The target is the bacterial glycogen accumulation regulator GarA.

Target sequence: MAKLKFNTDYMGPEYLLQKRDTFIGRAPDNDITIPDYRIFSTLPLSTQNAKYRTLRHVSRRHAVIQQIGEEYFIIDIGNDGQGSTRGTFVNDERISPGVKHPLKNGDRIRFGDVECLFVEE

Starting nanobody, numbered sequentially: QVQLQESGGGLVQAGGSLRLSCAASGSVLIGLTVGWYRQAPGKEREFVAGINFRGSTKYADSVKGRFTISRDNDTVYLQMNSLKPEDTAVYYCAAANDLRSIRSGGAAYWGQGTQVTVSS

Predicted starting complex, target first:
């Protein structure tokens, strides 16, 4: 079972990757929203405002994680399929927009300025 | 800028099949909602089929059961079976962030169209 682990006050600690395509971004119709609006909306307004500069760098439809068989891939897609504005990074290396990038256990993924850990167990 | 290109149009006899493709240059279609529209001479452009970024589909009543829209990361397909002369039109693909924008005619990007002609 694969999951994304976050360590921020605007995300839950873990998100299971249970779909073939898991869309990630600021738009509310993503599978994993950044921020998680159920959590973010409970924070004090001053905290919400302080996080805005970080969160605005996550594109509305930032990336997708695809499960193909037992393997996982991440694709940087952006709002119009032309790549996210601030990039998607795997282990601090920016991935090419539109190209499948394989994920392995322990990879660090960053959506703009927001980081998580990809875990398979 | 997203540029859409249709392909797969042509001449086919009634009862036949065609498969249309819609692809983008300089971008991917994954994450976008894509729709097919058609316009016969002297008529308004009409919605045919749409597929949102999650793969959920919608169809015009006139094509349900005969047409199937599908997608992969780079391409959206329209499989057209049991074609009728009244299906003759220029077929356009359109892409946007949601299907509502496409159905209202306000889609962000449009292709140039591909001719489908169904002879009796």
């Amino acid at each position: 079972m694969a999951k994304l682990k976050f360590n921020t006050d605007y995300m839950g600690p873990e998100y299971l990757l249970q779909k073939r395509d898991t869309f990630i971004g600021r738009a509310p119709d993503n599978d994993i929203t950044i921020p998680d609006y159920r959590i973010f909306s409970t924070l004090p307004l001053s905290t919400q405002n302080a996080k805005y500069r970080t969160l605005r760098h996550v594109s509305r439809r930032h990336a997708v994680i695809q499960q193909i068989g037992e393997e996982y891939f991440i694709i940087d897609i952006g709002n119009d399929g032309q790549g996210s504005t601030r990039g998607t990074f795997v282990n601090d290396e920016r991935i090419s927009p539109g190209v499948k990038h394989p994920l392995k256990n322990g990879d660090r993924i960053r959506f703009g300025d927001v980081e998580c850990l990809f875990v398979e167990e | 800028q997203v540029q859409l290109q249709e392909s797969g149009g042509g001449l086919v006899q009634a009862g036949g099949s065609l498969r249309l493709s819609c692809a983008a240059s300089g971008s991917v279609l994954i994450g976008l909602t894509v729709g097919w529209y058609r316009q016969a001479p002297g008529k308004e452009r009409e919605f045919v089929a749409g597929i949102n970024f999650r793969g959920s589909t919608k169809y015009a009543d006139s094509v349900k059961g005969r047409f199937t829209i599908s997608r992969d990361n780079d391409t959206v397909y329209l499989q057209m079976n049991s074609l009728k002369p009244e299906d003759t039109a220029v077929y356009y693909c359109a892409a946007a962030n949601d299907l509502r924008s496409i159905r209202s005619g306000g889609a962000a990007y449009w292709g140039q169209g591909t001719q489908v002609t169904v002879s009796s």

All structures and binding effects described here come from computation, and none has been measured.

What does I30H do in the binder's CDR1?

Prediction: Binding is much weaker. Ile30 rests against the target's Phe23 and Val64, and with histidine the nanobody cannot be placed confidently. A polar ring probably suits this greasy patch poorly.

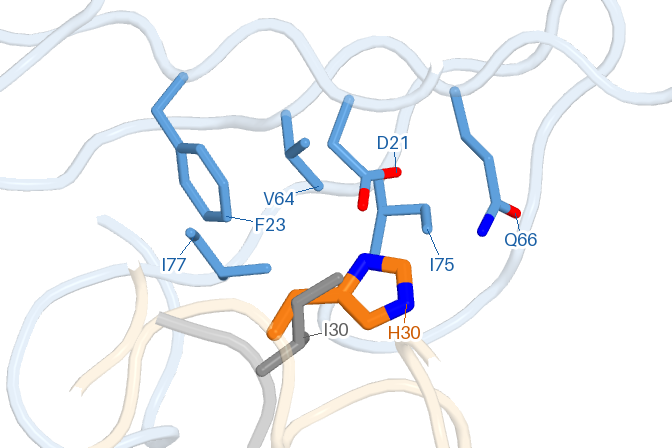
I30H near the target's Phe23 and Val64, with the old side chain gray, the new one orange and target residues blue. Throughout, dashed lines are the polar contacts of just the one model drawn; some don't hold up in repeat predictions, and the text doesn't count them.

How does G31D fare, one position along?

Prediction: It is far inferior by the score. The backbone of the binder's Gly31 hydrogen-bonds to the target's Arg61. Aspartate might seem a natural partner for arginine, yet no reliable pose emerges. The loop may need glycine's small size or backbone freedom.

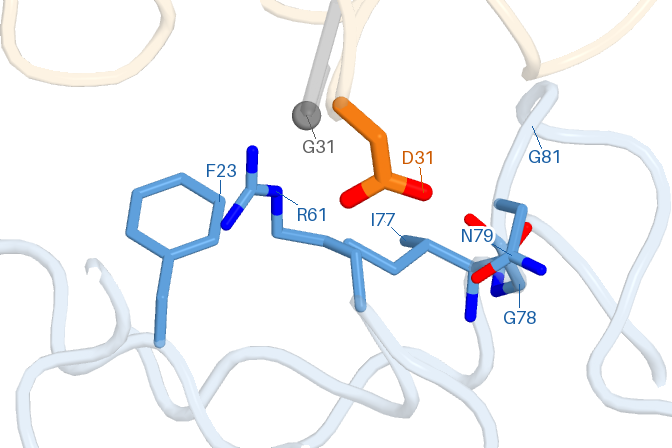
G31D laid onto the earlier pose, near the target's Arg61 and Ile77.

What happens with L32F, also in CDR1?

Prediction: The variant binds far worse. Leu32 lies against the target's Asp80, whereas phenylalanine leaves the binding mode uncertain. Both are hydrophobic, so the ring's shape is the likelier problem.

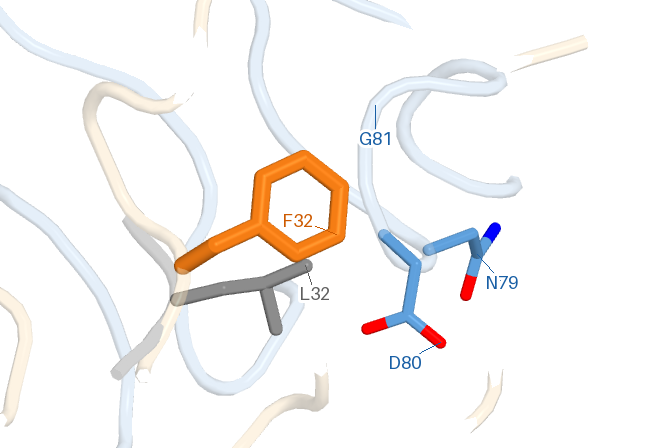
L32F beside the target's Asn79, Asp80 and Gly81.

What about G31P+R54L, spanning CDR1 and CDR2?

Prediction: The pair is highly damaging, and no convincing complex forms. The binder's Arg54 makes a salt bridge with the target's Asp31 and a hydrogen bond to the backbone of its Asp29. Leucine can do neither, while proline stiffens the backbone at Gly31. Either mutation could be responsible.

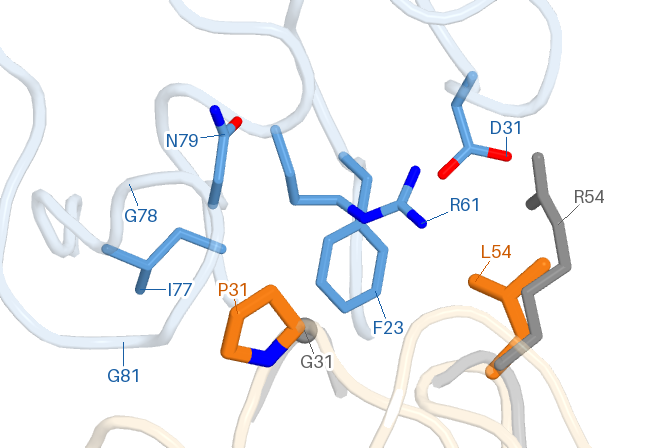
G31P+R54L laid onto the earlier pose, near the target's Asp31 and Arg61.

What comes of G26N in CDR1?

Prediction: This variant binds better and becomes the working design. Gly26 had no stable contact, but Asn26 leans on the target's Gly98. The binder's Ser27 gains a backbone hydrogen bond with Gly98, Leu32 reaches the target's Gly81, and the backbone of Asn97 in CDR3 bonds to Asp80. Some packing by the binder's Val2, Val28 and Ile30 is lost, so the benefit may come from the loop settling differently.

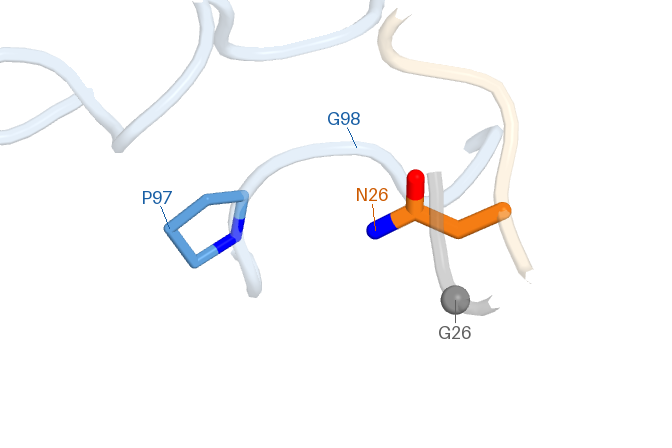
G26N near the target's Pro97 and Gly98, with the old binder laid onto the new pose.

How does CDR3 respond to A108V+Y109F?

Prediction: Binding becomes much weaker. Ala108 sat against the target's Asp80, and Tyr109 hydrogen-bonded to the backbone of Asp80 and Gly81. Their replacements only graze that loop, and the binder's Asn97 loses its backbone bond to Asp80. The missing tyrosine hydroxyl is a plausible cause, though valine's bulk may contribute.

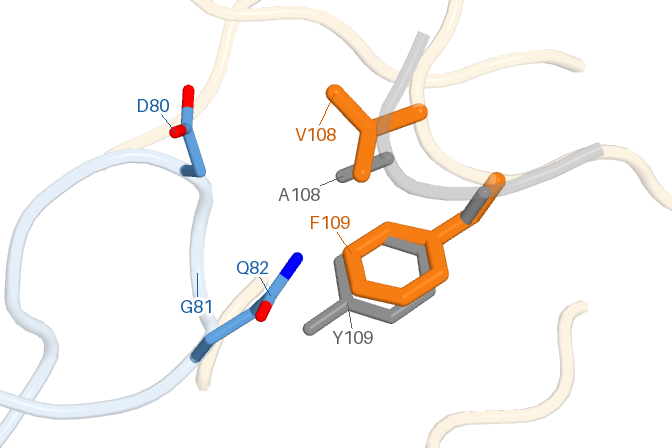
A108V+Y109F beside the target's Asp80, Gly81 and Gln82.

Where does N26G+R54D lead?

Prediction: It is far inferior by the score, with no dependable pose. Restoring Gly26 removes Asn26's contact with the target's Gly98 and makes this the starting design plus R54D. Since the starting design does dock, suspicion falls on the new aspartate, which would face the target's acidic Asp29 and Asp31.

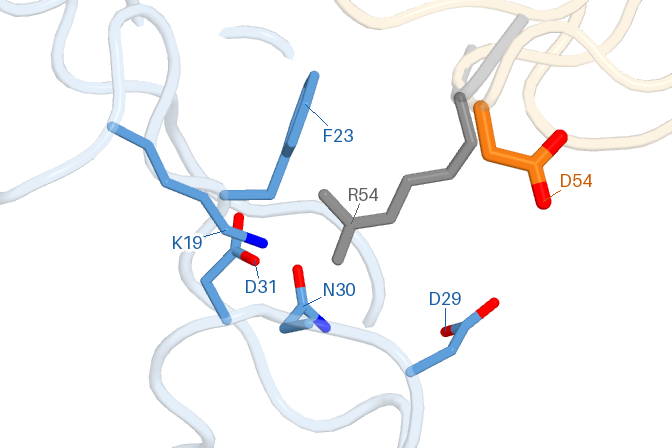
R54D near the target's Lys19, Asp29 and Asp31.

What is the effect of F53E in CDR2?

Prediction: The mutation is severely damaging. Phe53 nestles against the target's Phe23, Asp29 and Arg61, and with glutamate the docking is unresolved. Losing the ring's packing and putting a negative charge near Asp29 probably outweigh any attraction to Arg61.

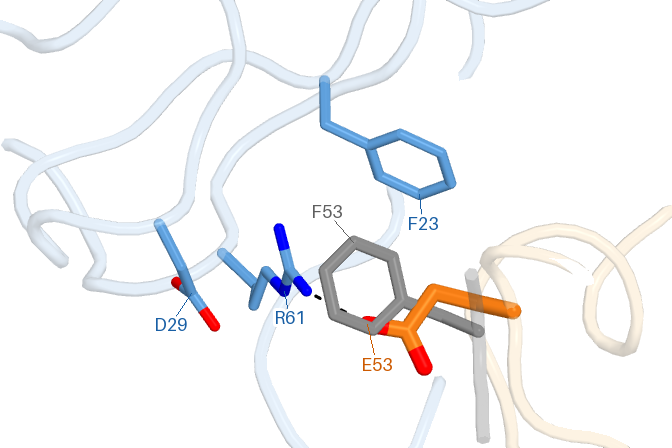
F53E among the target's Phe23, Asp29 and Arg61.

How do the smaller residues of V28G+N97S fare?

Prediction: The variant binds much worse and finds no clear orientation. The binder's Val28 touched the target's Gly81, while Asn97 hydrogen-bonded to Asn79 and Asp80. Glycine has no side chain to pack, and serine may be too short to keep those bonds. Their separate costs are unknown.

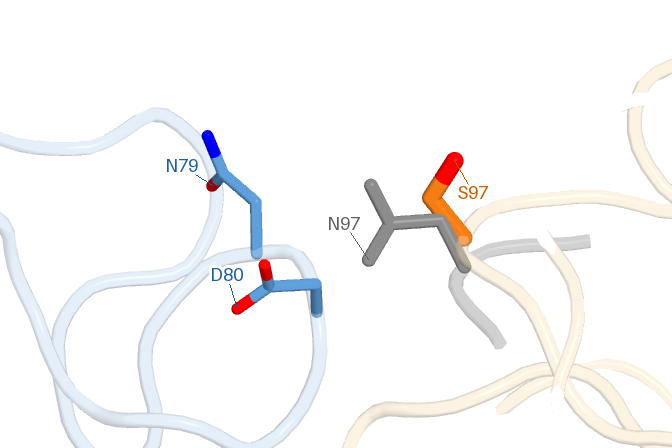
N97S beside the target's Asn79 and Asp80.

What follows from S27L+S101R, in CDR1 and CDR3?

Prediction: The pair is advantageous, and both mutations join the working design. Ser27 contacted the target's Ile75 and Gly98, whereas Leu27 lies against Gly81. The binder's Val28 gains packing with the target's Ile77 and Pro97 and a backbone bond with Gly81, while Asn26 leaves Gly98 and Asn97 loses its backbone bond to Asp80. Neither serine nor arginine at binder position 101 makes a lasting contact here. A rearranged CDR1 may explain the gain, but neither mutation is tested alone.

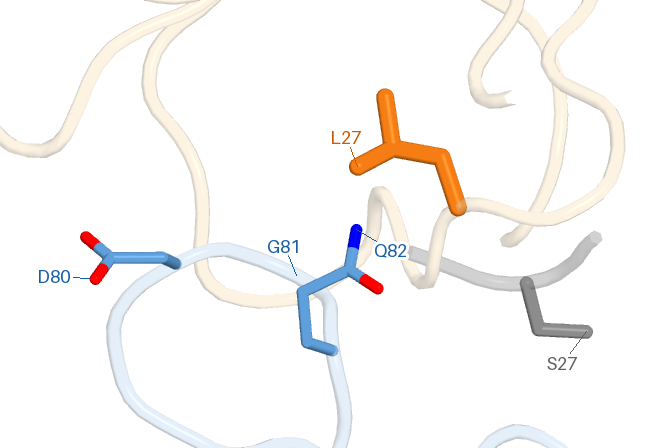
S27L near the target's Asp80, Gly81 and Gln82, with the old binder laid onto the new pose.

What does I30R do in CDR1?

Prediction: Binding is far weaker. Ile30 now sits among the target's Phe23, Ile75 and Ile77, and arginine yields no trustworthy complex. As with histidine, a polar group seems unwelcome on this hydrophobic surface.

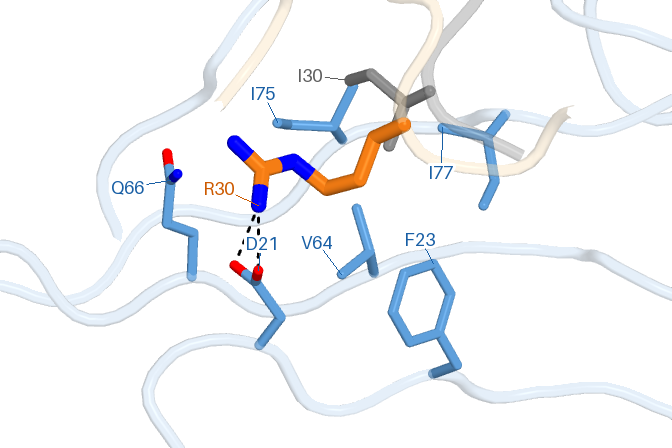
I30R near the target's Phe23, Ile75 and Ile77.

And L27F+G31N, in the same loop?

Prediction: This variant is markedly inferior by the score, and its placement is uncertain. Leu27 rested on the target's Gly81, while the binder's Gly31 only brushed Arg61 and Ile77. Both mutations add bulk, and either could disturb the loop's shape.

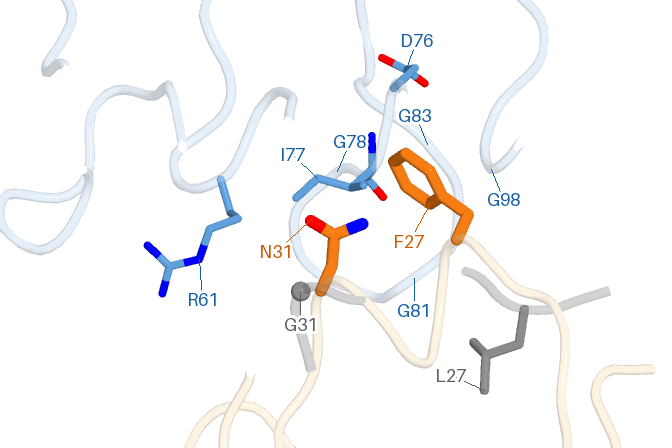
L27F+G31N laid onto the earlier pose, near the target's Arg61, Ile77 and Gly81.

What results from N26S+F53R, across CDR1 and CDR2?

Prediction: Binding is stronger, so the working design takes both mutations. Arg53 keeps phenylalanine's packing against the target's Phe23 and Arg61, and adds a salt bridge to Asp29 and hydrogen bonds to Asn30 and the Asp29 backbone. These plausibly offset the like charge of Arg61. Binder position 26 makes only glancing contact before and after, but CDR1 shifts: Leu27 moves from the target's Gly81 to Ile75 and Gly98, bonding to the latter's backbone, and Val28 loses its Ile77 contact and Gly81 bond. Either mutation could contribute to the gain.

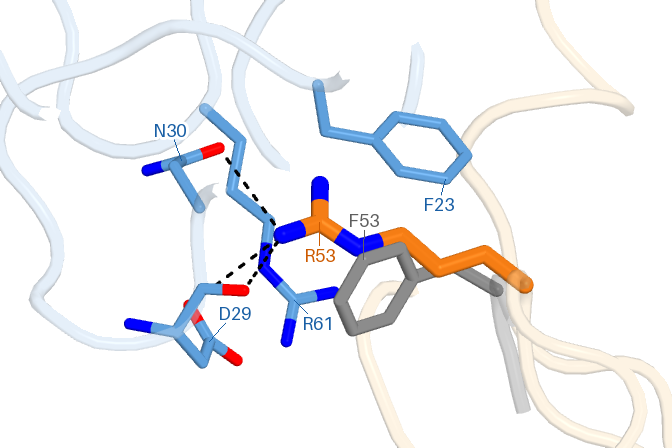
F53R among the target's Phe23, Asp29, Asn30 and Arg61.

How does I30E+N97G turn out?

Prediction: The combination is very damaging and leaves no credible pose. Glutamate puts a charge where the binder's Ile30 met the target's Phe23 and Val64. Glycine removes the side chain of Asn97, a residue that packed against the target's Arg61, Asn79 and Asp80. Both may be costly.

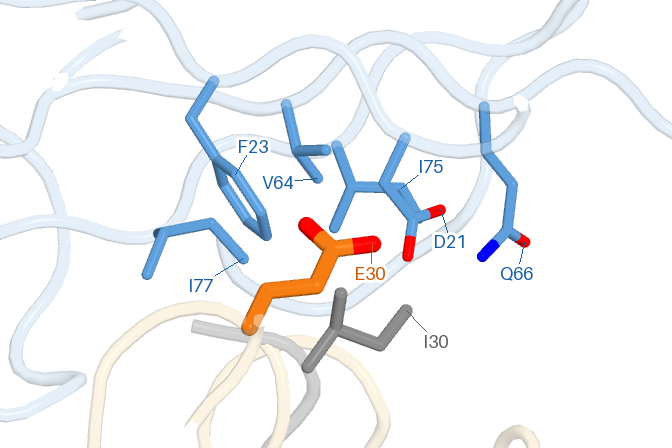
I30E laid onto the earlier pose, near the target's Phe23 and Val64.

What about the tyrosines of L27Y+R53Y?

Prediction: The variant binds far worse. Tyr27 keeps leucine's contacts with the target's Ile75, Gly98 and Lys100. Tyr53 still packs on Phe23 and Arg61 and hydrogen-bonds to Asp29, but lacks arginine's salt bridge and its bond to Asn30. The binder's Arg54 also loses Phe23, and Asn97 loses Arg61, although Ser26 and Tyr109 gain contacts. The lost charge pairing may matter, but the contacts do not fully explain so large a drop.

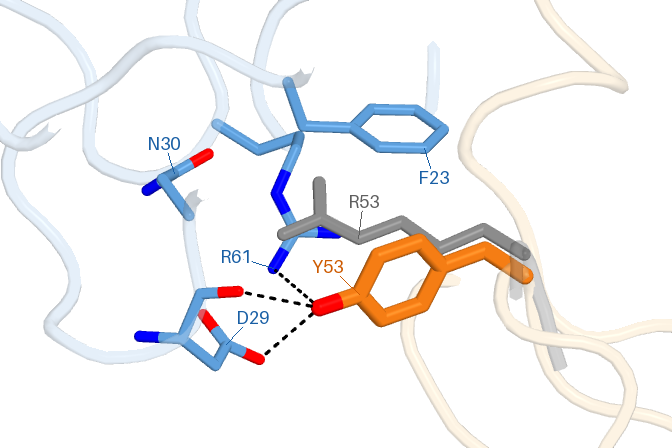
R53Y among the target's Phe23, Asp29, Asn30 and Arg61.

What happens to CDR1 with G31R+L32G?

Prediction: Binding is much weaker, and the complex is poorly defined. Arginine puts a long, positive side chain where the binder's Gly31 skimmed the target's Phe23, Arg61 and Ile77. Glycine strips away Leu32's packing on Asp80 and Gly81. Crowding, repulsion and lost packing are all possible causes.

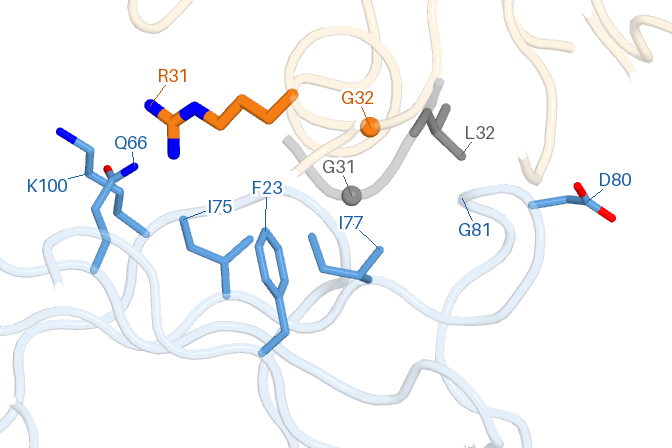
G31R+L32G laid onto the earlier pose, near the target's Phe23, Ile77 and Asp80.

The best design carries G26S+S27L+F53R+S101R. It is predicted to bind far better than the starting nanobody, with a confidently modelled interface.

Final sequence: QVQLQESGGGLVQAGGSLRLSCAASSLVLIGLTVGWYRQAPGKEREFVAGINRRGSTKYADSVKGRFTISRDNDTVYLQMNSLKPEDTAVYYCAAANDLRRIRSGGAAYWGQGTQVTVSS

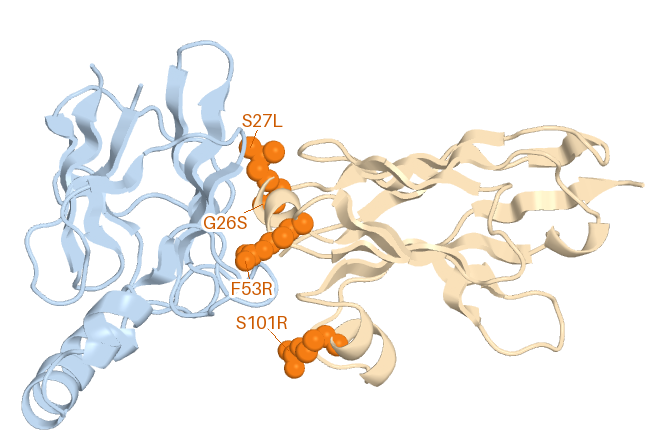
The final complex, with the target pale blue, the binder pale orange and side chains that differ from the start as orange spheres.

The predictions favor a binder whose CDR1 supplies aliphatic packing: Ile30 on the target's Phe23 and Val64, Leu32 against Asp80 and Gly81, and Leu27 beside Ile75, Gly98 and Lys100, with glycine kept at binder position 31. In CDR2, they favor Arg53 and Arg54 facing the target's acidic Asp29 and Asp31. In CDR3, Asn97 and Tyr109 provide hydrogen bonds around the target's Asp80, which also forms a salt bridge with the binder's Arg101 in the final model.

On the binder, they argue against polar or charged residues at position 30, aspartate at 31, phenylalanine at 32 and acids at 53 or 54. Aromatic rings at 27, other residues at 31, smaller residues at 97 and loss of the Tyr109 hydroxyl also look unfavorable, though these appear only alongside other mutations.